The target was a glutaredoxin, or possibly one domain of it, from an unclassified Methanothrix: MQACHGSPGMADLIRIYTRPQCIDSEKIKAALQEQNWTFTELSWDDHFADISTDLRLAGKITEPSDLVSPVIRAGGVWITSCEARRLWLK

The starting binder was a nanobody of 123 residues: QVQLVESGGGLAKPGGSLRLSCVATGTIFSESTVGWYRQAPGKDRELVAEIEPNGIPNYADSVKGRFTISRDDAKNAVYLQMSDLKSEDTAVYYCNIARLWDDGGILSLDMYWGQGTRVTVSS

Predicted starting complex, target first:
Amino acid sequence: MQACHGSPGMADLIRIYTRPQCIDSEKIKAALQEQNWTFTELSWDDHFADISTDLRLAGKITEPSDLVSPVIRAGGVWITSCEARRLWLK
Amino acid sequence: QVQLVESGGGLAKPGGSLRLSCVATGTIFSESTVGWYRQAPGKDRELVAEIEPNGIPNYADSVKGRFTISRDDAKNAVYLQMSDLKSEDTAVYYCNIARLWDDGGILSLDMYWGQGTRVTVSS
């Protein structure tokens, strides 16, 4: 039995950026919880400029209007809403 | 099956230097973004430096000009050269490796963390 609830190595690995009343954000959060991923939820609207810039530099979007909530940062990897659905809503 | 082995932590004086090493097995290192995060007591884990498969580094503002990240894909290793150490650099440093990849339409996320190596900077 793993006893490391709230361990620094477990708790801060995934950040999900969500919008209020976003169905995909809620579905992905639920799937992460069901599959025992620990994540931190952050406001999309508060971080939009940084997300837009970083995802464009990562080649995940071409322009800011392509950006769809939620997005996820896992370690050094950006994960788009489409990729998150493929990863966790299979 | 994936192992990350960190080394090089320890005690340093302000202005001093340390070199952290992390060696990975059981994953495709050359296709992964690798990096170092740190966590001081009572604080959230924060990015220190990362380096992409293409060799482009990214640094936190607090360490720019003092720390240098490098990778050696032949040895599956990532290094952090820390210079001009300050007391605020005191933390546990964690190696991270992450890779998003698509095989036949099945998307997978590989993400692994080391156990951490402690760095203490005090006079």

The site took in the target's strand and loop from Arg73 to Ile79, the helical residues Glu83, Arg86, Leu87 and Trp88, and a patch around Leu13. The nanobody's CDR3 lay against the helix and strand, CDR1 and CDR2 met Gly76 and Arg73 respectively, and framework residues reached Gly75 and Leu13. Numbering runs sequentially along each chain and follows no antibody scheme. All structures and outcomes here were computed, and none was checked by experiment. Each candidate was built on and compared with the incumbent, the best design up to that point.

The first candidate had glutamate in place of Leu107 and glutamine in place of Leu109, both in CDR3. Leu107 had rested against the target's Glu83, Arg86 and Leu87, and Leu109 against its Ile79, Leu87 and Trp88. Predicted binding was greatly reduced, and no reliable pose emerged. Polar groups probably suited this largely nonpolar surface poorly, though the two replacements could not be judged separately.

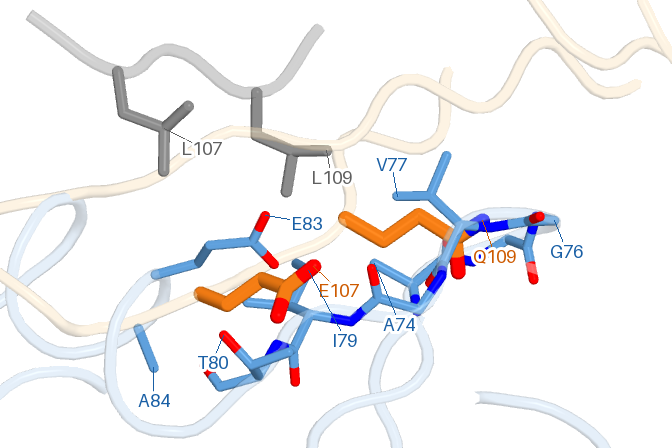
Glu107 and Gln109 are overlaid on the earlier pose near target Val77, Ile79 and Glu83, with old side chains gray, new ones orange and target residues blue. Throughout, dashed lines are the polar contacts of just the one model drawn; the text counts only contacts that most of the models share.

Next came glutamate in place of Asp102, the CDR3 salt-bridge partner of target Arg86, and phenylalanine in place of Leu107 on the helix. The predicted effect was negative. Phe107 kept the leucine's neighbors, but Glu102 had no stable contact and the binder's Gly105 lost its backbone hydrogen bond to Arg86. The bulkier ring may have disturbed how the loop sat.

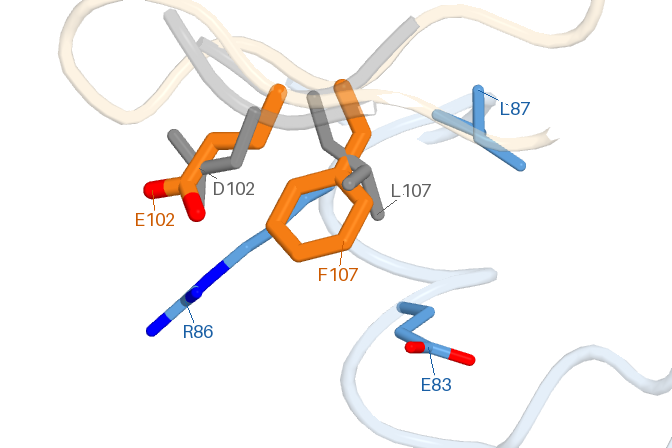
Phe107 and Glu102 are shown with target Glu83, Arg86 and Leu87.

Tyrosine was then tried in place of Gly105, the CDR3 residue whose backbone bonded to target Arg86. Predicted binding was essentially unchanged. Tyr105 only grazed the arginine, which suggested that the position had room for a large side chain and that the bond mattered little.

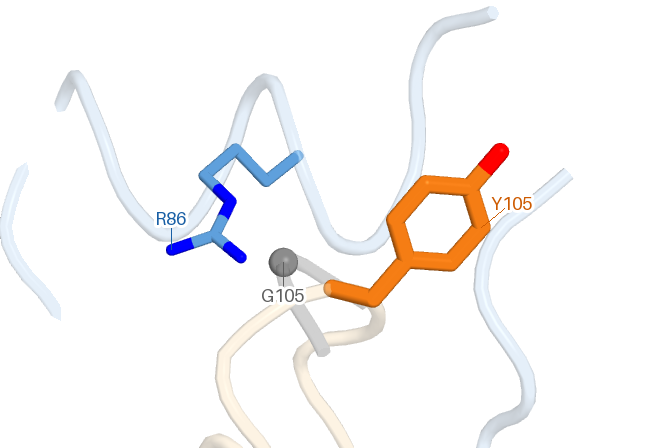
Tyr105 is shown with target Arg86.

Another candidate carried only glutamate in place of Asp102, opposite target Arg86. By the model it was more likely to bind, and it became the incumbent. Glu102 made the same salt bridge as the aspartate, so the contacts did not explain the gain. The result did point to Phe107 as the liability in the earlier pair.

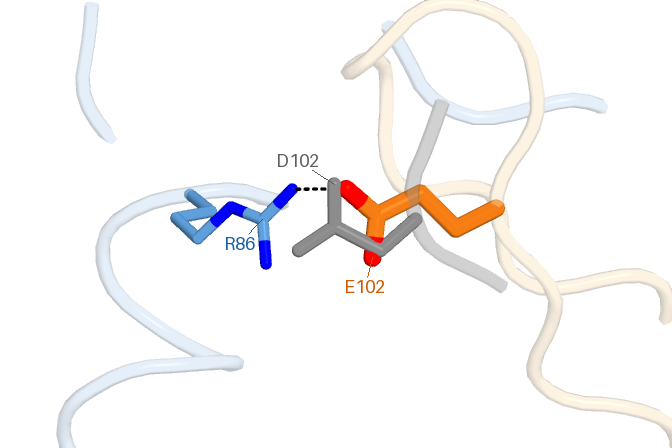
Glu102 is shown with target Arg86.

Serine in place of Thr33 in CDR1 was combined with isoleucine in place of Met111 in CDR3. The threonine had touched target Gly76, and the methionine had touched target Ile14, Trp37 and Ala74. Predicted binding improved, and both replacements were carried forward. In a shifted pose, Ser33 hydrogen-bonded to the Gly76 backbone and Ile111 lay against the target's Leu13 and Trp37. The binder's Tyr112 left His5, but CDR2 engaged more fully: Glu50 bonded to the Gly76 backbone, Glu52 paired with Arg73, and Ile56 met Leu57. This reseating plausibly accounted for the gain, although neither replacement could be credited alone.

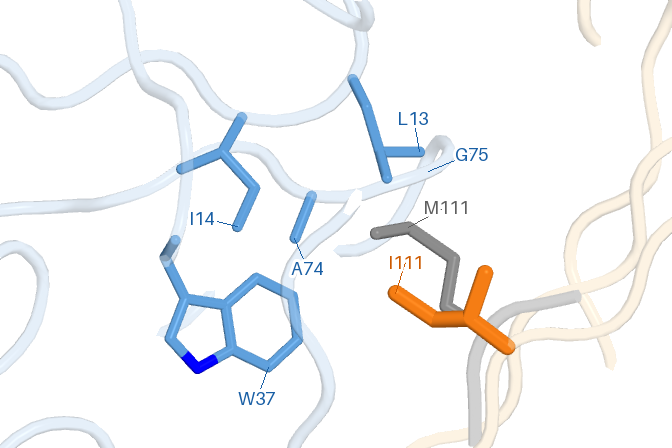
Ile111, replacing methionine, is shown with target Leu13, Ile14, Trp37 and Ala74.

Tryptophan went in place of Leu100, a CDR3 residue nestled against target Val77 and Leu87. The predicted effect was strongly negative, and the model could not place the nanobody with confidence. The indole was probably too large for the space between strand and helix.

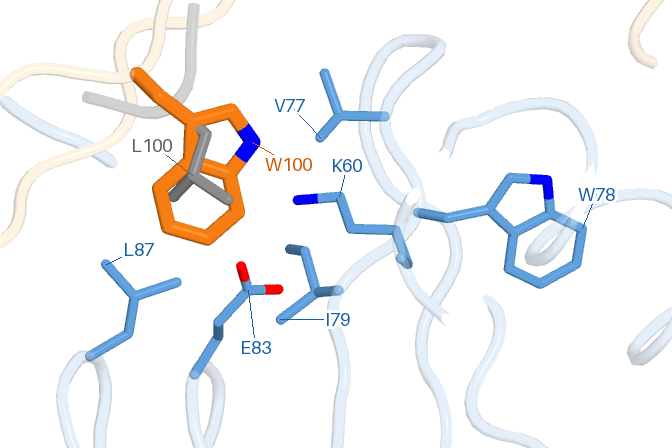
Trp100 is shown with target Val77, Ile79, Glu83 and Leu87.

One candidate changed every CDR, with lysine in place of Ser33, leucine in place of Ile56 and phenylalanine in place of Gly105. The old residues had contacted target Gly76, Leu57 and Arg86, respectively. The model made this design much less likely to bind. Lys33 and Phe105 kept their hydrogen bonds, but the lysine brought a positive charge close to target Arg73, and Leu56 lost hold of Leu57. The pose moved, breaking the binder's Glu52 salt bridge and its Glu50 bond to Gly76, while its Tyr37 and Ile111 gained contacts with Gly75 and Ala74. Charge repulsion was a likely contributor, though it was not isolated.

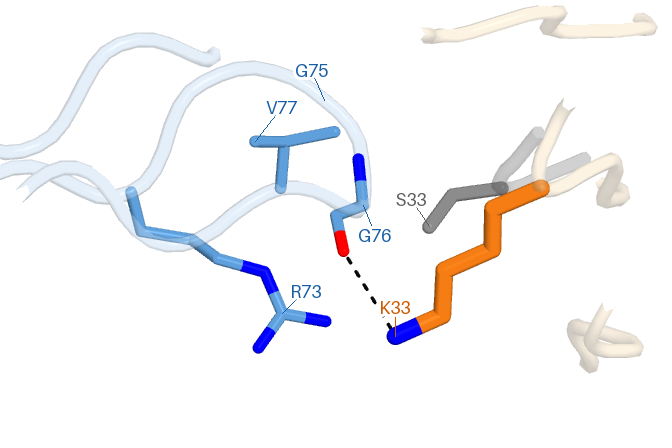
Lys33 is shown with target Arg73, Gly75, Gly76 and Val77.

Threonine in place of Glu50 and leucine in place of Glu52 were tested with serine in place of Leu109. Both CDR2 glutamates had paired with target Arg73, Glu50 had also bonded to Gly76, and Leu109 had covered Leu87 and Trp88. Predicted binding fell sharply, leaving no trustworthy pose. The design had given up both its charge pairing and a hydrophobic contact, and either loss might have been enough.

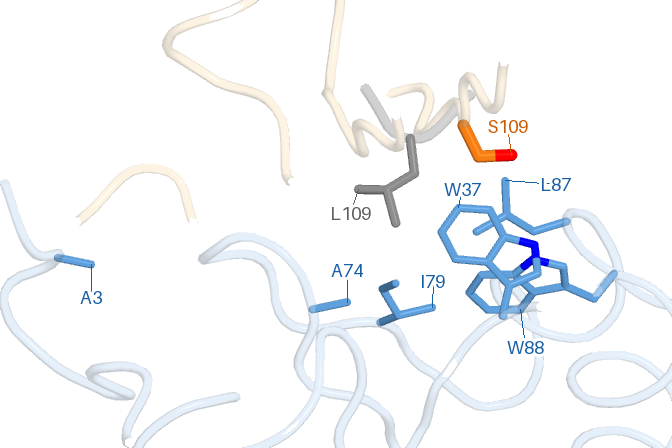
Ser109 is shown with target Ala74, Ile79, Leu87 and Trp88.

Isoleucine in place of Leu100, which touched target Val77 and Leu87, was paired with phenylalanine in place of Leu107, which touched Glu83, Arg86 and Leu87. The predicted effect was large and negative. Both new residues kept those neighbors, and Ile100 also reached Ile79 and Glu83. However, the binder's Glu102 and Gly105 let go of Arg86, and its Tyr37 left Leu13. The repeated loss at Arg86 suggested that Phe107 again displaced the loop, while the share due to Ile100 remained unknown.

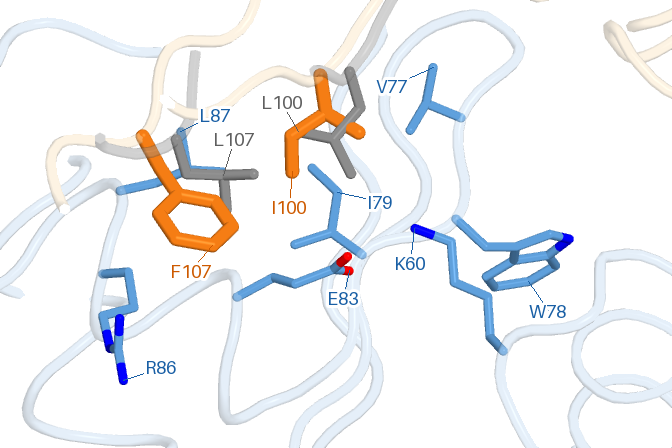
Ile100 and Phe107 are shown with target Val77, Ile79, Glu83, Arg86 and Leu87.

Lysine was put in place of Ser108, a CDR3 residue that only brushed target Met1 and Leu87. The model's assessment hardly moved, and the incumbent stayed. Lys108 leaned on Met1, and the binder's Tyr112 regained His5. Such contacts at the target's N-terminal end, which may be flexible, apparently added little.

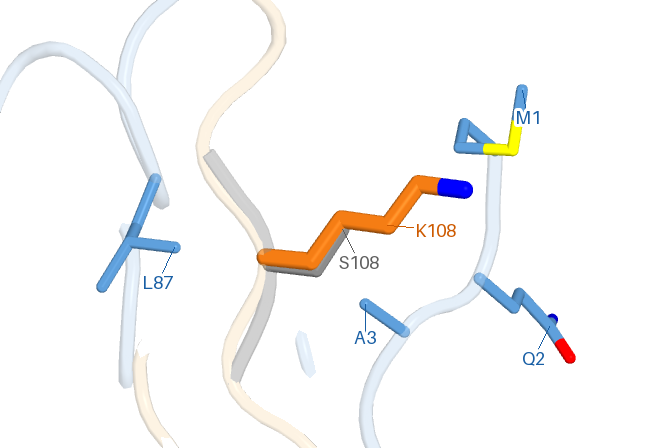
Lys108 is shown with target Met1, Gln2, Ala3 and Leu87.

The following candidate had isoleucine in place of Leu107, against target Glu83, Arg86 and Leu87. It was about as likely to bind, by the model, and was not adopted. Ile107 touched the same residues, suggesting that aliphatic character and size mattered here more than the position of the branch.

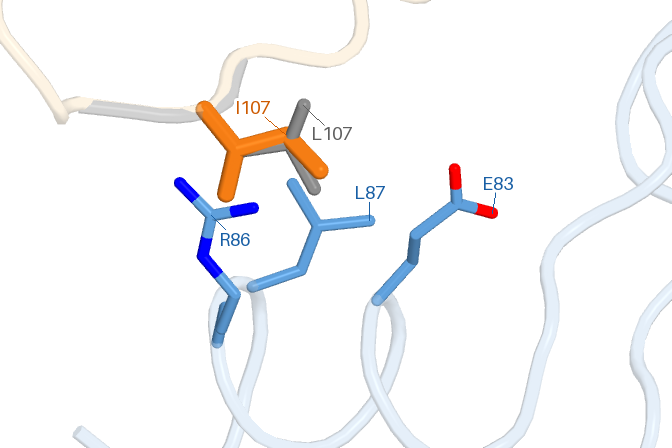
Ile107 is shown with target Glu83, Arg86 and Leu87.

Within CDR3, tyrosine in place of Trp101 came with arginine in place of Ser108 and serine in place of Tyr112. Neither aromatic residue had a persistent target contact, and Ser108 lay lightly against Met1 and Leu87. The predicted effect was positive, making this candidate the incumbent. Tyr101 and Ser112 made no lasting contact either, and Arg108 merely skimmed Leu87, but Asn54 in CDR2 gained a hydrogen bond to the backbone of target Leu57. Local contacts did not explain the result, which may have come indirectly through loop shape.

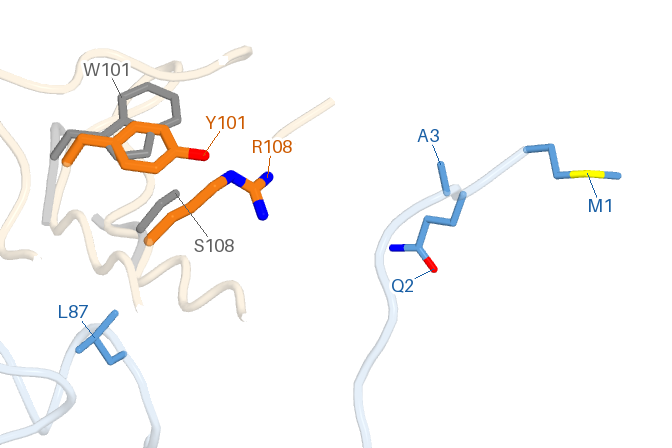
Arg108 and Tyr101 are shown with target Met1, Gln2, Ala3 and Leu87.

Glutamine in place of Asn54 and aspartate in place of Asn58, both in CDR2, were joined by alanine in place of Leu109. Asn54 had bonded to target Leu57, Asn58 had grazed Arg15 and Arg73, and Leu109 had covered Leu87 and Trp88. By the model, the candidate was far less likely to bind. Neither new CDR2 residue held a contact, and Ala109 reached Leu87 but not Trp88. As the pose shifted, the binder's Glu50 lost its bond to Gly76, Ile56 left Leu57, and Ala98 moved from Gly75 to Val77. Weakening CDR2 and CDR3 together probably unseated the nanobody.

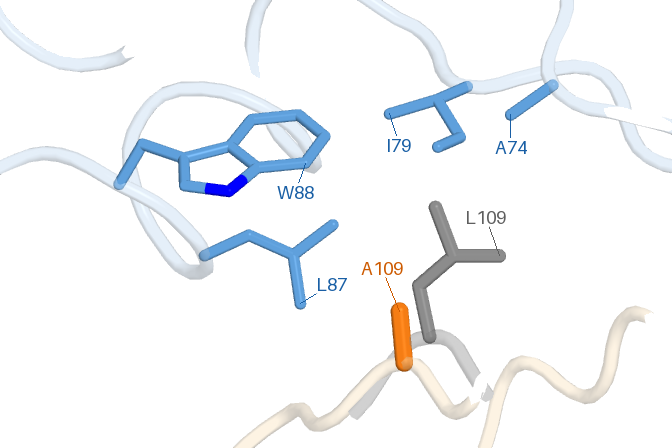
Ala109 is shown with target Ala74, Ile79, Leu87 and Trp88.

Serine was then tested in place of Glu102, the salt-bridge partner of target Arg86. Predicted binding stayed level, and the glutamate was retained. Ser102 scarcely met the arginine, and the binder's Gly105 lost its bond to it as well. These polar links therefore seemed dispensable in this background, and their loss alone probably did not explain the results with Phe107.

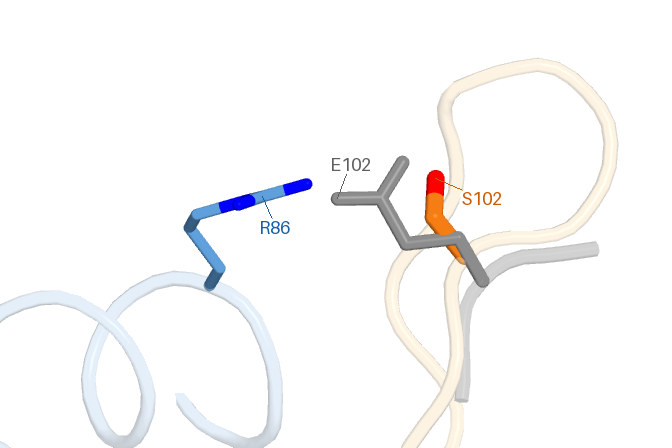
Ser102 is shown with target Arg86.

With serine in place of Gly105, whose backbone bonded to target Arg86, the predicted effect was neutral and the incumbent stood. Ser105 preserved the bond, as a main-chain interaction allows. Like tyrosine before it, the side chain appeared to contribute little.

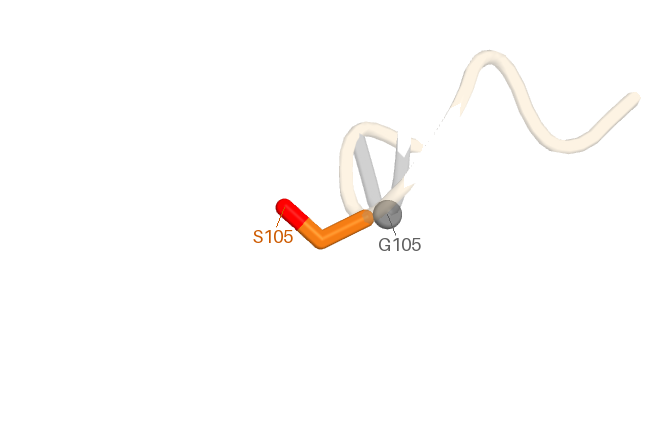
Ser105 is shown, with no target residue close enough to be drawn.

Tyrosine in place of Glu52 altered a CDR2 residue that had paired with target Arg73. Predicted binding was reduced. Tyr52 settled against target Leu57 and Ala58, and the binder's Tyr37 gained hydrogen bonds to Arg73 and Gly75, as did its Asn96 to Gly76. Meanwhile, Glu50 lost its bond to Gly76, Arg45 left Met10, and Ala98 left Gly75. The new contacts apparently could not make up for these losses and the missing charge pair.

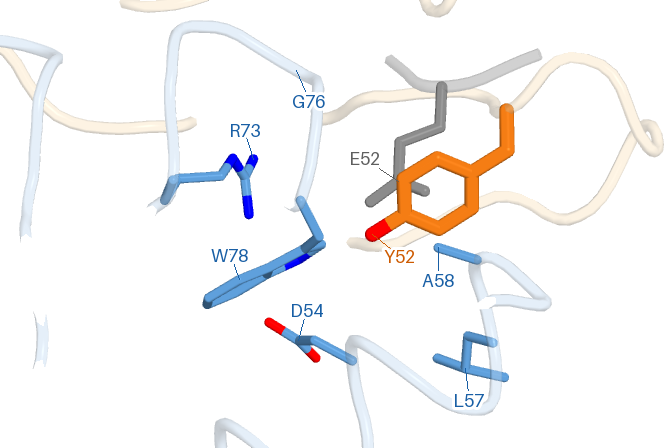
Tyr52 is shown with target Leu57, Ala58, Arg73 and Gly76.

Phenylalanine in place of Leu109, which lay on target Leu87 and Trp88, was combined with aspartate in place of Ser112, which had no stable contact. The model rated this candidate less likely to bind. Phe109 kept Leu87 and spread onto Ala74, Val77 and Ile79 but lost Trp88, while Asp112 stayed unengaged. The ring may have fitted less well than leucine, although an effect of the added charge could not be excluded.

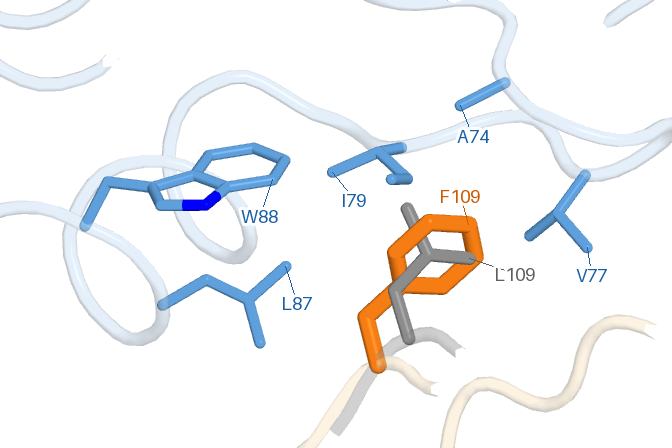
Phe109 is shown with target Ala74, Val77, Ile79, Leu87 and Trp88.

The best design overall differed from the start by Ser33, Tyr101, Glu102, Arg108, Ile111 and Ser112. It had a confidently modelled interface and was predicted to be far more likely to bind than the starting nanobody: QVQLVESGGGLAKPGGSLRLSCVATGTIFSESSVGWYRQAPGKDRELVAEIEPNGIPNYADSVKGRFTISRDDAKNAVYLQMSDLKSEDTAVYYCNIARLYEDGGILRLDISWGQGTRVTVSS

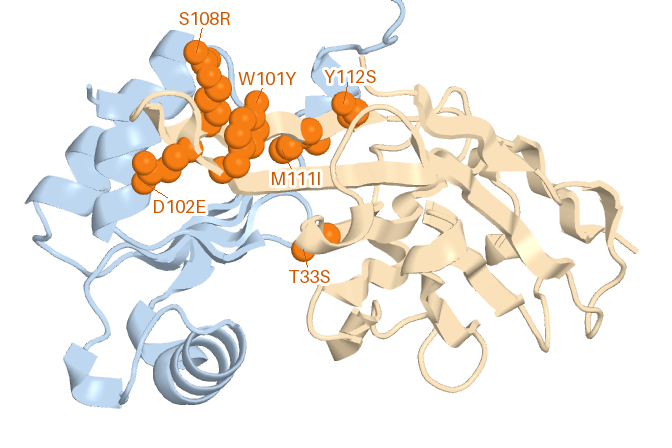
The final complex is shown with the target pale blue, the binder pale orange, and side chains that differ from the start as orange spheres.

The predictions favored medium-sized aliphatic side chains around target Leu87: leucine at binder position 100 against Val77, leucine or isoleucine at 107 along the helix, and leucine at 109 reaching Trp88. Every candidate with an aromatic, polar or much smaller residue at these positions fared worse, although most carried other replacements too. At target Arg73 and Gly76, the model preferred glutamates at binder positions 50 and 52, with a small hydroxyl-bearing residue at 33. Asn54 and Ile56 held target Leu57, while framework Tyr37, Arg45 and Trp113 covered the Met10 and Leu13 patch. Glutamate outperformed aspartate at 102, but serine later did as well as glutamate, and positions 105 and 108 were tolerant. On this computed evidence, a binder should avoid positive charge beside target Arg73, loss of that arginine's acidic partners, and bulky rings around Leu87.